Q: The target is the transcriptional regulatory protein DegU, from unclassified Bacteroidota: MSQRKIFIVEEDLRFADKLKAFLKERPQWEVTWFATGEEAIQSAHRDPHVVIIDYHLDQLKGQGLNGIDTMKEIRKIAPEAHCWFLSGQKHYGVALQTISEGAEGYIIKDENALVEIGKILDELVEL

The starting antibody Fv, numbered sequentially along its heavy chain (HC) and light chain (LC), is: VH: QVQLVQSGAEVKKPGSSVKVSCKASGGIFRYYESSWVRQAPGQGLEWMGGIILQFGLTNYAQKFQGRVTITADESTSTAYMELSSLRSEDTAVYYCARSRGNNTRITFWGQGTLVTVSS VL: DIVMTQSPDSLAVSLGERATINCKSSQSLLSESTGQHLLAWYQQKPGQPPKLLIYWASRRASGVPDRFSGSGSGTDFTLTISSLQAEDVAVYYCQQSLNLIYTFGQGTKVEIK

Predicted structure:
């Protein structure tokens, strides 16, 4: 077993499907997809190496299920996980907030997003 | 593996400026935070400031406000620290350093650059 | 700025014996957003850059021997070398990373007695 675990937390099925298909070319990653922050948190004991979280997770639960709160809960369980955010918008204030809360980076979901994710994962798999 | 290679030693006169470079190989440059730490001979480590590379956002220690400028060039994977109005007490080894995430742990260090300020 | 104070300034310990270094911060280093104490320990040997030993107060960095351990919370932290080896002769620094302005302790020199 030489695979690293990656969690993808994304409610947008079309982007999630694109990312999952893109990562099939990187078999060193065992990809688990979650539509909600709560589901990802419940699985965090599996000790994912990387967690990619949509910043705009919109869950109506009282557990603080947005992207930042999802990361905070995952980090309590899996503190070594490399946490990265995705967003459809260029908002440097939002991006700085994610970094200040402990994220390693913030990726804009633009035409280059999949390529950037691939490069990031190529670095992280060696760590 | 991230590796940091700094520019060579410099000898400067009081009142002048020095600009030290730090070129990174490995890793994706813009997703790191870059810090500058100096150490005068026989003294402890002193954080001068840093830059959050993705945003170009700089933070400086109060002691160096107004004299230090930290910049970065993503196209060459190089960070720079410029210290102006040099004095003899600025004689030190200057380290560049990189951290993962928001600088919560500094994992990668350059080899250091000796800057000597003398008349 | 958060002030970091180490004690002692220097420490002489016999080979194989326990070395203990204390670090005190002027305010709590607990990050509410991450649940971690943002305190790191570094080792620096003569002529070399610093090397990360411990992060988040108690986590050993990759490749750091088991004899190094960190403990503490709030404002009070300890680095312990359980059985001092000759290669552990160095200066040790604590460092806080709360709030994007970082500070180091003044350092503790560890020597063989």
């Amino acid at each position: 077993m030489s695979q690293r675990k990656i969690f993808i937390v994304e409610e947008d099925l079309r982007f999630a499907d694109k990312l999952k298909a893109f990562l099939k070319e990187r078999p060193q990653w065992e990809v688990t997809w979650f539509a909600t922050g709560e589901e990802a948190i419940q699985s965090a004991h599996r000790d994912p190496h990387v967690v990619i979280i949509d910043y705009h997770l919109d869950q109506l639960k009282g557990q603080g299920l947005n992207g930042i709160d999802t990361m905070k809960e995952i980090r309590k369980i899996a503190p070594e996980a490399h946490c990265w955010f995705l967003s459809g918008q260029k908002h440097y204030g939002v991006a700085l907030q994610t970094i200040s809360e402990g994220a390693e980076g913030y990726i804009i979901k633009d035409e280059n997003a999949l390529v950037e994710i691939g490069k990031i994962l190529d670095e992280l798999v060696e760590l | 593996q991230v590796q940091l290679v700094q520019s060579g030693a410099e000898v400067k006169k009081p009142g002048s400026s020095v600009k030290v470079s730090c070129k990174a190989s490995g890793g994706i440059f813009r997703y790191y935070e870059s810090s500058w730490v100096r150490q005068a001979p026989g003294q402890g480590l002193e954080w001068m400031g840093g830059i959050i590379l993705q945003f170009g956002l700089t933070n400086y220690a109060q002691k160096f406000q107004g004299r230090v400028t930290i910049t970065a060039d993503e196209s060459t994977s190089t960070a720079y620290m410029e210290l102006s109005s040099l004095r003899s007490e600025d004689t030190a080894v200057y380290y560049c350093a990189r951290s993962r995430g928001n600088n919560t742990r500094i994992t990668f260090w350059g080899q250091g650059t000796l800057v000597t300020v003398s008349s | 700025d958060i002030v970091m104070t180490q004690s002692p300034d220097s420490l002489a310990v016999s080979l194989g014996e326990r070395a203990t270094i204390n670090c005190k911060s002027s305010q709590s280093l607990l990050s509410e957003s991450t649940g971690q104490h943002l305190l790191a320990w570094y080792q620096q040997k003569p002529g070399q850059p610093p090397k990360l030993l411990i992060y988040w107060a108690s986590r050993r960095a990759s490749g750091v021997p088991d004899r190094f351990s960190g403990s503490g919370s709030g404002t009070d932290f300890t680095l312990t070398i359980s059985s001092l080896q000759a290669e552990d002769v160095a200066v040790y620094y604590c460092q806080q990373s709360l709030n994007l302005i970082y500070t180091f302790g003044q350092g503790t020199k560890v020597e063989i007695k």

A: All structures and binding effects here are computational predictions for the interface, not measurements.

Q: How would you characterise the first trial, HC Phe55 to Ile with HC Asn102 to His?

A: Favourable: predicted binding improves, and this design becomes the template for further mutations. HC Phe55 rests against target Tyr92, Ala95 and Ile99, whereas the branched Ile meets Tyr92 and Leu96 on the same hydrophobic helix. HC His102 gives up Asn's hydrogen bonds to the backbone of target Ile99 and Ser100, making only glancing contacts. Nearby, HC Gln54 gains packing on target Tyr106, while HC Leu57 slips from target Leu96. Neither mutation can be credited alone.

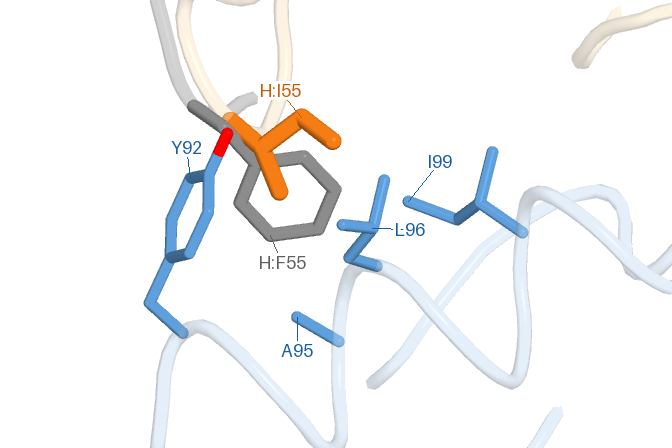
HC Phe55 (gray) to Ile (orange), with target Tyr92, Ala95, Leu96 and Ile99 (blue). These views use one predicted model apiece and draw its polar contacts as dashes; the text goes by what most predictions agree on, which may be fewer bonds.

Q: True or false: HC Arg100 to Tyr would outperform the template.

A: False, it is predicted to underperform badly, so the template stays. Arg forms salt bridges with target Glu104 and Glu123, while the Tyr variant cannot be placed reliably. A neutral ring is probably a poor substitute for a positive charge between two carboxylates.

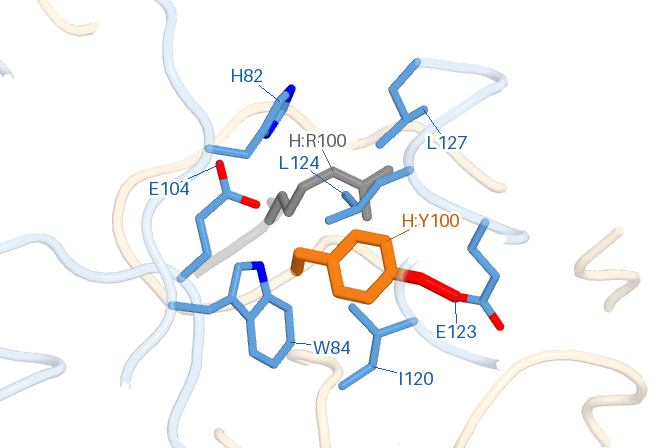
HC Arg100 to Tyr, with target His82, Glu104, Glu123 and Leu127.

Q: What happens when the binder carries HC Tyr32 to Leu and HC Gly101 to Lys?

A: Predicted binding deteriorates, and neither is kept. Leu loses Tyr's hydrogen bond to target Glu123. Lys reaches the backbone of target Glu80 and Ala81, but those new hydrogen bonds apparently fail to compensate. Packing also disappears between HC Tyr31 and target Glu116, and between HC Gln54 and target Tyr106.

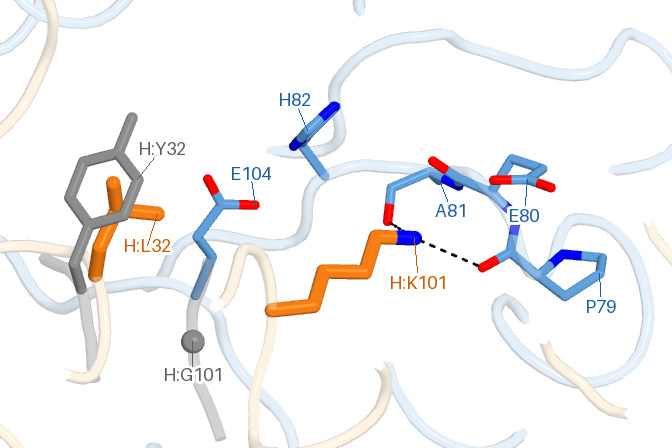
HC Gly101 to Lys and HC Tyr32 to Leu, with the old binder overlaid on the new pose beside target Glu80, Ala81 and Glu104.

Q: What if we go with HC Arg100 to Tyr plus LC Gln36 to Ser?

A: Modelled binding gets much weaker, and both are dropped. The binding geometry is too uncertain to describe new contacts. LC Gln36 only brushes target Pro79 in the template, so the likelier cause is removing Arg's salt bridges, as in the single mutation.

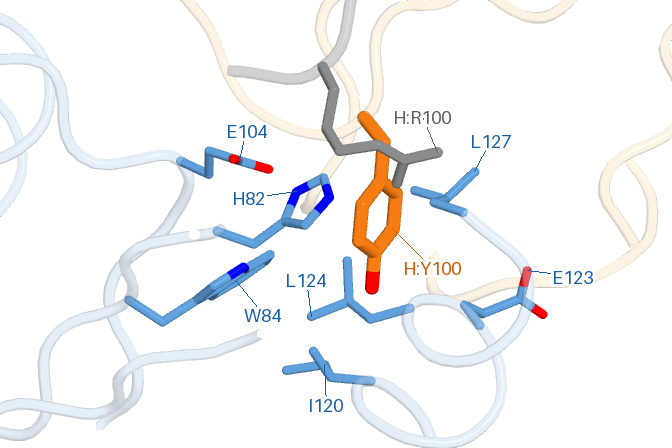
HC Arg100 to Tyr, near target Trp84, Glu104, Glu123 and Leu124.

Q: Would HC Tyr32 to Leu alone tighten or loosen the grip?

A: Loosen it, by prediction, so Tyr stays. Leu has no hydroxyl for target Glu123 and finds no stable partner, and HC Arg30 loses its salt bridge to target Glu116. New contacts from HC Gln54 and HC Arg100 do not make up the difference. This mutation could therefore explain the earlier setback with HC Lys101.

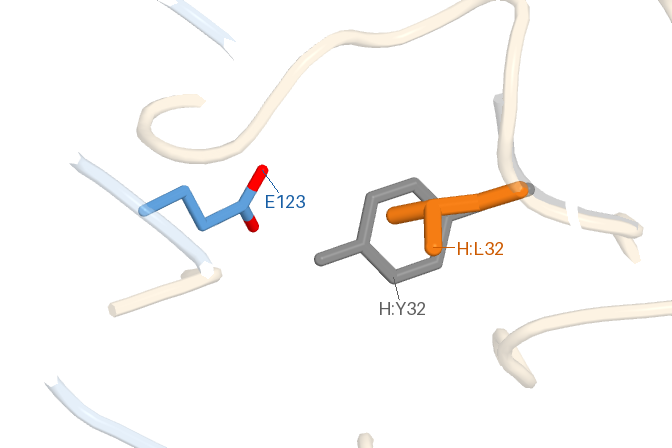
HC Tyr32 to Leu, with target Glu123.

Q: How would you characterise HC Tyr32 to Phe with HC Ile55 to Thr?

A: Strongly unfavourable: predicted binding suffers, and the template stands. No dependable arrangement of the complex emerges. Phe lacks the hydroxyl for target Glu123, and Thr puts a polar group where Ile meets target Tyr92 and Leu96. Either could contribute.

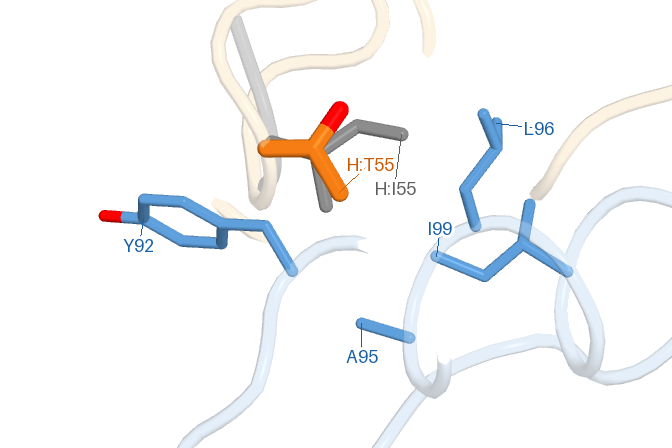
HC Ile55 to Thr, with target Tyr92, Ala95, Leu96 and Ile99.

Q: True or false: HC Leu57 to Trp would beat the template.

A: True, it is predicted to bind better and joins the template. Leu only grazes target Tyr92 and Leu96, whereas Trp packs against Leu96. The larger indole probably spans a gap to this hydrophobic surface. LC Arg59 also gains packing on target Glu80.

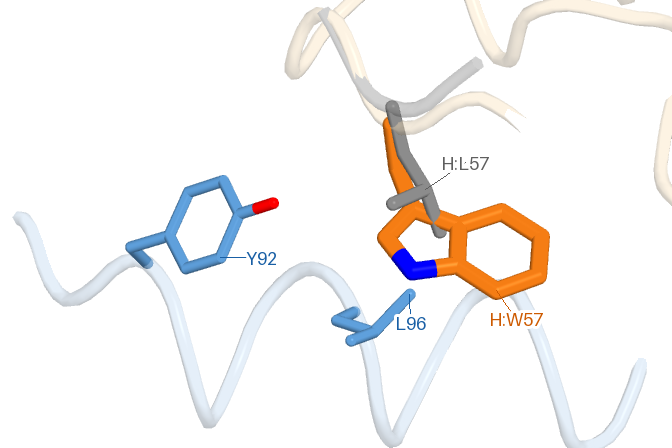
HC Leu57 to Trp, with target Tyr92 and Leu96.

Q: What happens with HC Gly27 to Glu and HC Arg100 to Lys?

A: Computed binding deteriorates sharply, and neither carries forward. Glu adds packing on target Lys119 and a backbone hydrogen bond to target Glu123. However, Lys loses Arg's salt bridges and merely skims target His82, HC Tyr32 loses its hydrogen bond, and HC Ile28 changes partners. Charge alone may not replace Arg's long, forked side chain, though the Glu could also be responsible.

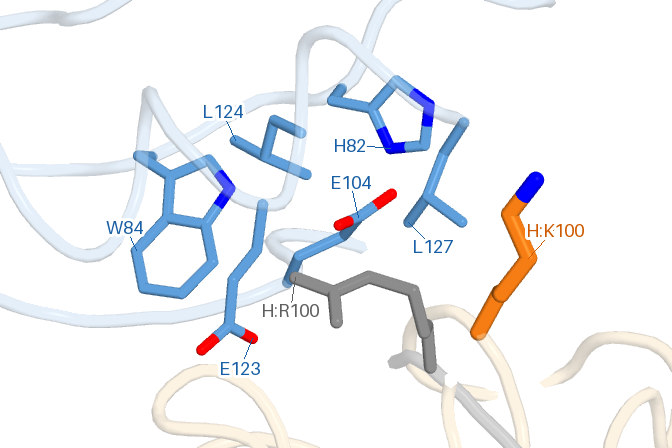
HC Arg100 to Lys, with target His82, Glu104 and Glu123.

Q: What if we go with HC Thr104 to Arg and LC His37 to Asn?

A: Predicted binding improves, and both enter the template. Thr has no consistent contact, while Arg hydrogen bonds to the backbone of target Ile99 and Ser100. Carbonyls near a helix end generally suit such a long, positive donor. LC residue 37 has no stable target contact either way, but an indirect contribution remains possible.

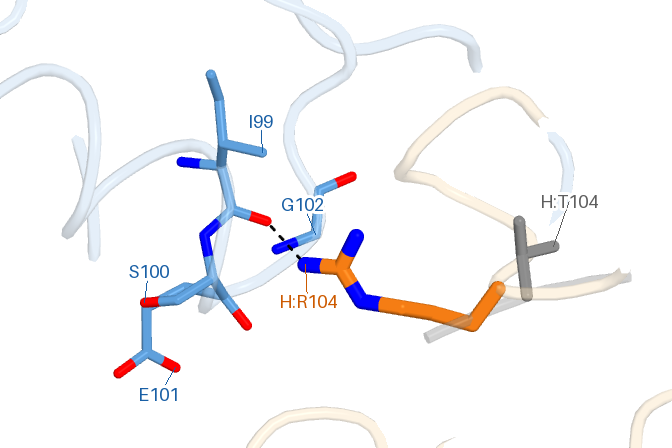
HC Thr104 to Arg, with target Ile99, Ser100, Glu101 and Gly102.

Q: Would HC Leu53 to Val with HC Gly101 to Gln tighten or loosen the grip?

A: Tighten it, in the model, and both are kept. Gly scarcely reaches the target's Gly102 to Glu104 loop, whereas Gln lies against target Ile99, perhaps filling spare room. Neither Leu nor Val at HC 53 engages the target steadily, and the two contributions cannot be separated. The gain comes despite HC Arg30 losing its salt bridge to target Glu116.

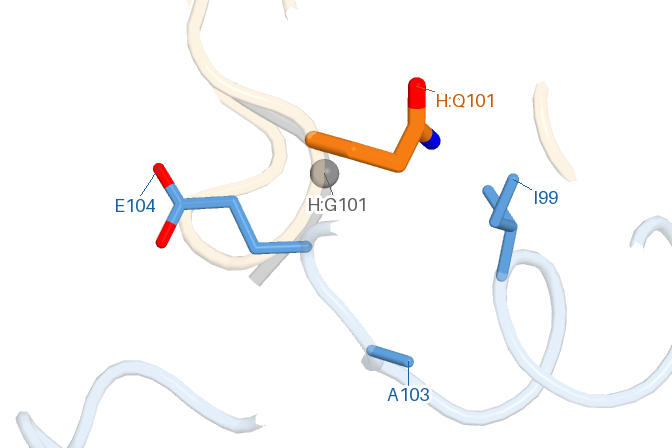
HC Gly101 to Gln, with target Ile99, Ala103 and Glu104.

Q: How would you characterise HC Gly27 to Arg?

A: Very unfavourable: expected binding suffers greatly, so Gly stays. Arg packs against target Glu123, which Gly hardly contacts, but HC Tyr32 loses its own packing there. That exchange seems small for such a drop. The loop may need glycine's flexibility or small size.

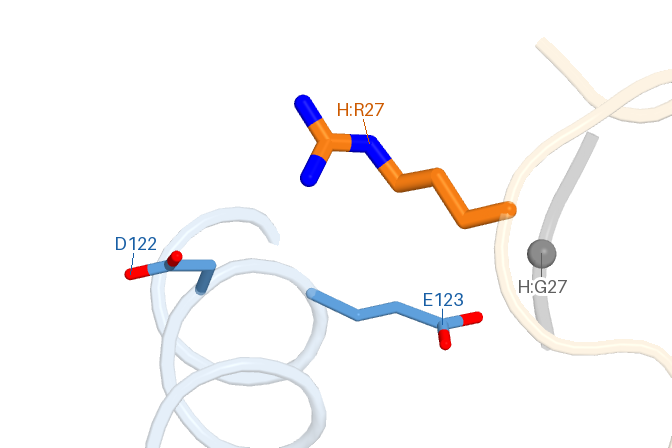
HC Gly27 to Arg, with target Asp122 and Glu123.

Q: True or false: HC Arg100 to Tyr would improve on the present template.

A: False, it is predicted to fall far short and is discarded. Tyr retains packing on target Glu104 and Leu127, adds target His82, and hydrogen bonds to target Glu123. Yet the salt bridges vanish, along with packing by HC Tyr32, LC Ser33 and LC Leu100. Filling this site apparently cannot replace pairing its charges.

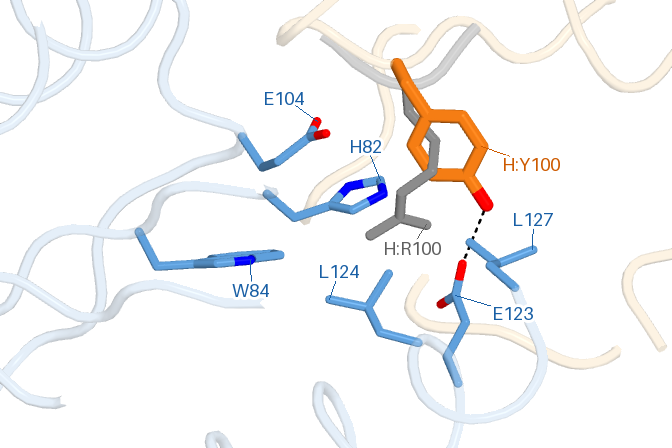
HC Arg100 to Tyr, among target His82, Glu104, Glu123 and Leu127.

Q: What happens when the binder carries HC Ile55 to Val?

A: Predicted binding stays about level, and the template keeps Ile. Val holds target Tyr92 and Ala95 but loses Leu96, while HC Gln54 gains contacts with target Ile99 and the Glu104 backbone. These shifts may offset each other, with either branched hydrophobic residue suiting the patch.

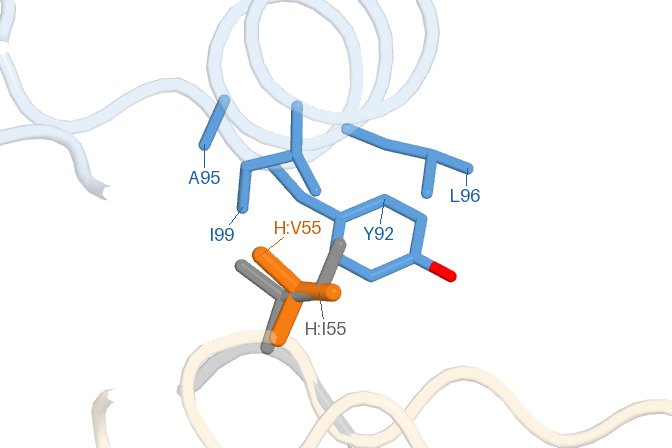
HC Ile55 to Val, with target Tyr92, Ala95, Leu96 and Ile99.

Q: What if we go with HC Gly27 to Arg and HC Trp57 to Val?

A: Modelled binding gets far weaker, and neither is retained. Arg finds no lasting contact, and the short Val only brushes target Leu96, where Trp packs. HC Tyr32 and LC Leu100 lose packing too. Since this Arg is very costly alone, Val's share is unclear.

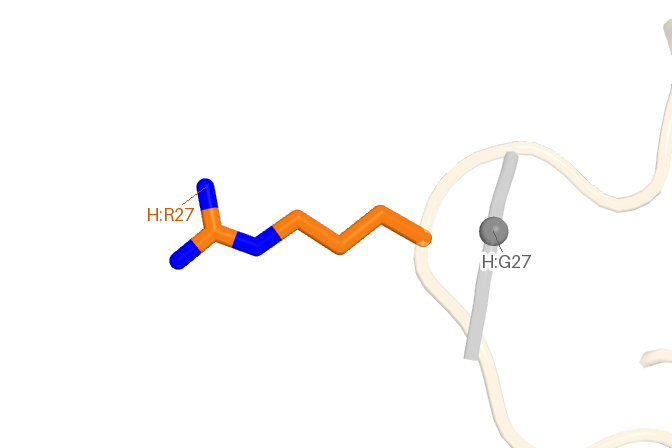
HC Gly27 to Arg, with the old binder overlaid on the new pose and no target residue close enough to draw.

Q: Would HC Gly27 to Arg with HC Gln101 to Gly tighten or loosen the grip?

A: Loosen it greatly, by prediction, leaving the template unchanged. Arg gains a salt bridge to target Asp122 and a backbone hydrogen bond to target Glu123. However, Gly gives up Gln's packing on target Ile99, and HC Arg104 loses its bond to the target Ser100 backbone. An added salt bridge evidently guarantees no improvement.

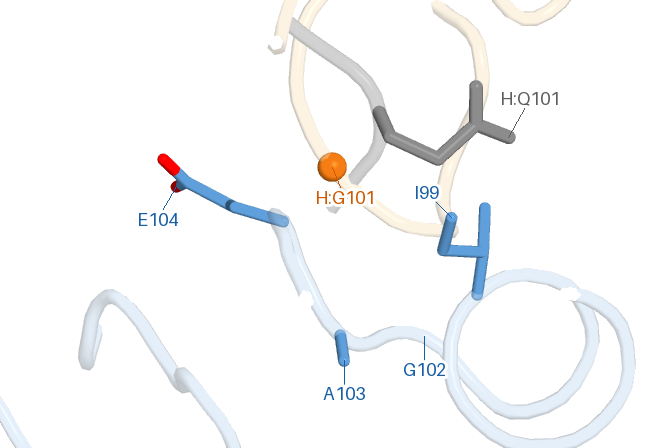
HC Gln101 to Gly, with target Ile99, Gly102, Ala103 and Glu104.

Q: How would you characterise HC Ile28 to Trp with HC Trp57 to Ile?

A: Highly unfavourable for predicted binding, so both are dropped. HC Trp28 still meets target Lys119 but trades target Ile120 for Glu116, where HC Tyr31 loses packing. HC Ile57 contacts target Tyr92 as well as Leu96. The bulky ring at HC 28 may disturb its neighbours, though this trial does not isolate it.

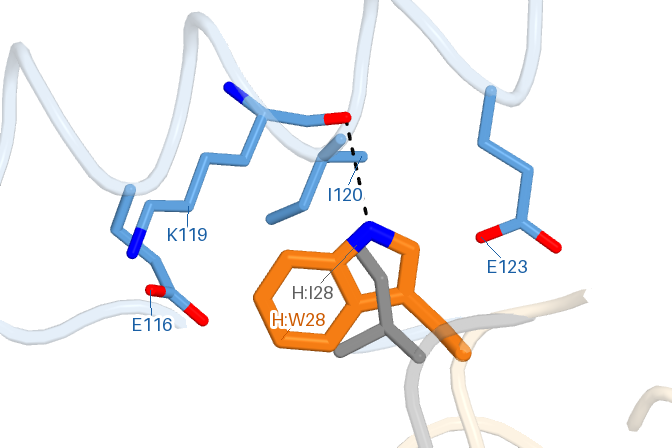
HC Ile28 to Trp, with target Glu116, Lys119, Ile120 and Glu123.

Q: True or false: HC Gln101 to Gly with LC Leu100 to Ser would outperform the template.

A: False, it is expected to bind far worse, and the template stays. Gly loses the packing on target Ile99, and Ser loses Leu's contact with target Ser100. Although HC Trp57 picks up that target serine, shrinking both side chains probably leaves the helix end poorly covered.

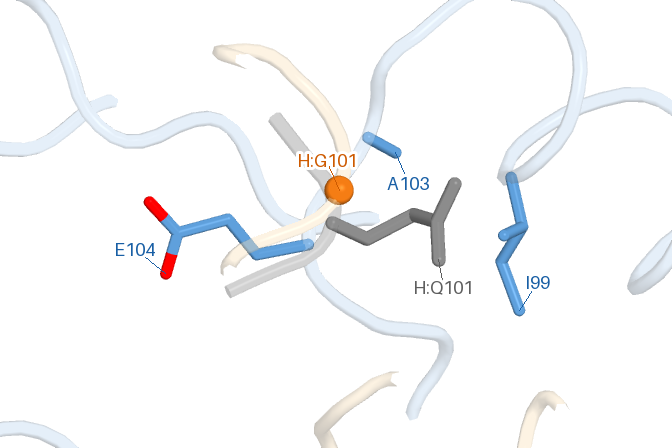
HC Gln101 to Gly, beside target Ile99, Ala103 and Glu104.

Q: Which design is best overall?

A: The one combining HC Leu53 to Val, Phe55 to Ile, Leu57 to Trp, Gly101 to Gln, Asn102 to His and Thr104 to Arg with LC His37 to Asn. It has a confidently modelled interface and is predicted to bind far better than the starting design.

Its sequence is: VH: QVQLVQSGAEVKKPGSSVKVSCKASGGIFRYYESSWVRQAPGQGLEWMGGIIVQIGWTNYAQKFQGRVTITADESTSTAYMELSSLRSEDTAVYYCARSRQHNRRITFWGQGTLVTVSS VL: DIVMTQSPDSLAVSLGERATINCKSSQSLLSESTGQNLLAWYQQKPGQPPKLLIYWASRRASGVPDRFSGSGSGTDFTLTISSLQAEDVAVYYCQQSLNLIYTFGQGTKVEIK

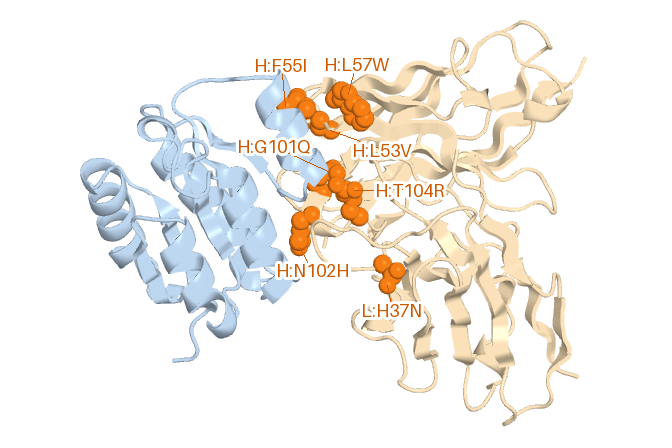
The final complex, with the target pale blue, the binder pale orange and side chains that differ from the start as orange spheres.

Q: What does this target want from a binder?

A: At its acidic patch, the predictions favour HC Arg100 bridging target Glu104 and Glu123, with HC Tyr32 offering a hydroxyl to the latter. Alongside, HC Ile28 and Tyr31 cover target Ile120.

On the target's hydrophobic helix, they favour Ile or Val at HC 55 and a large aromatic, Trp, at HC 57. HC Gln101, HC Arg104 and LC Leu100 supply packing and hydrogen bonding around target Ile99 and Ser100, although their individual worth is untested. HC His102 lies against target Arg75, His82 and Glu104, while LC Tyr55, Trp56 and Arg59 surround target Glu80 with aromatic rings and positive charge.

The predictions argue against Tyr at HC 100, Leu at HC 32 and Arg in place of HC Gly27. Paired mutations also suggest caution over Lys at HC 100, extra bulk at HC 28, polarity at HC 55, and shrinking HC 101 and LC 100.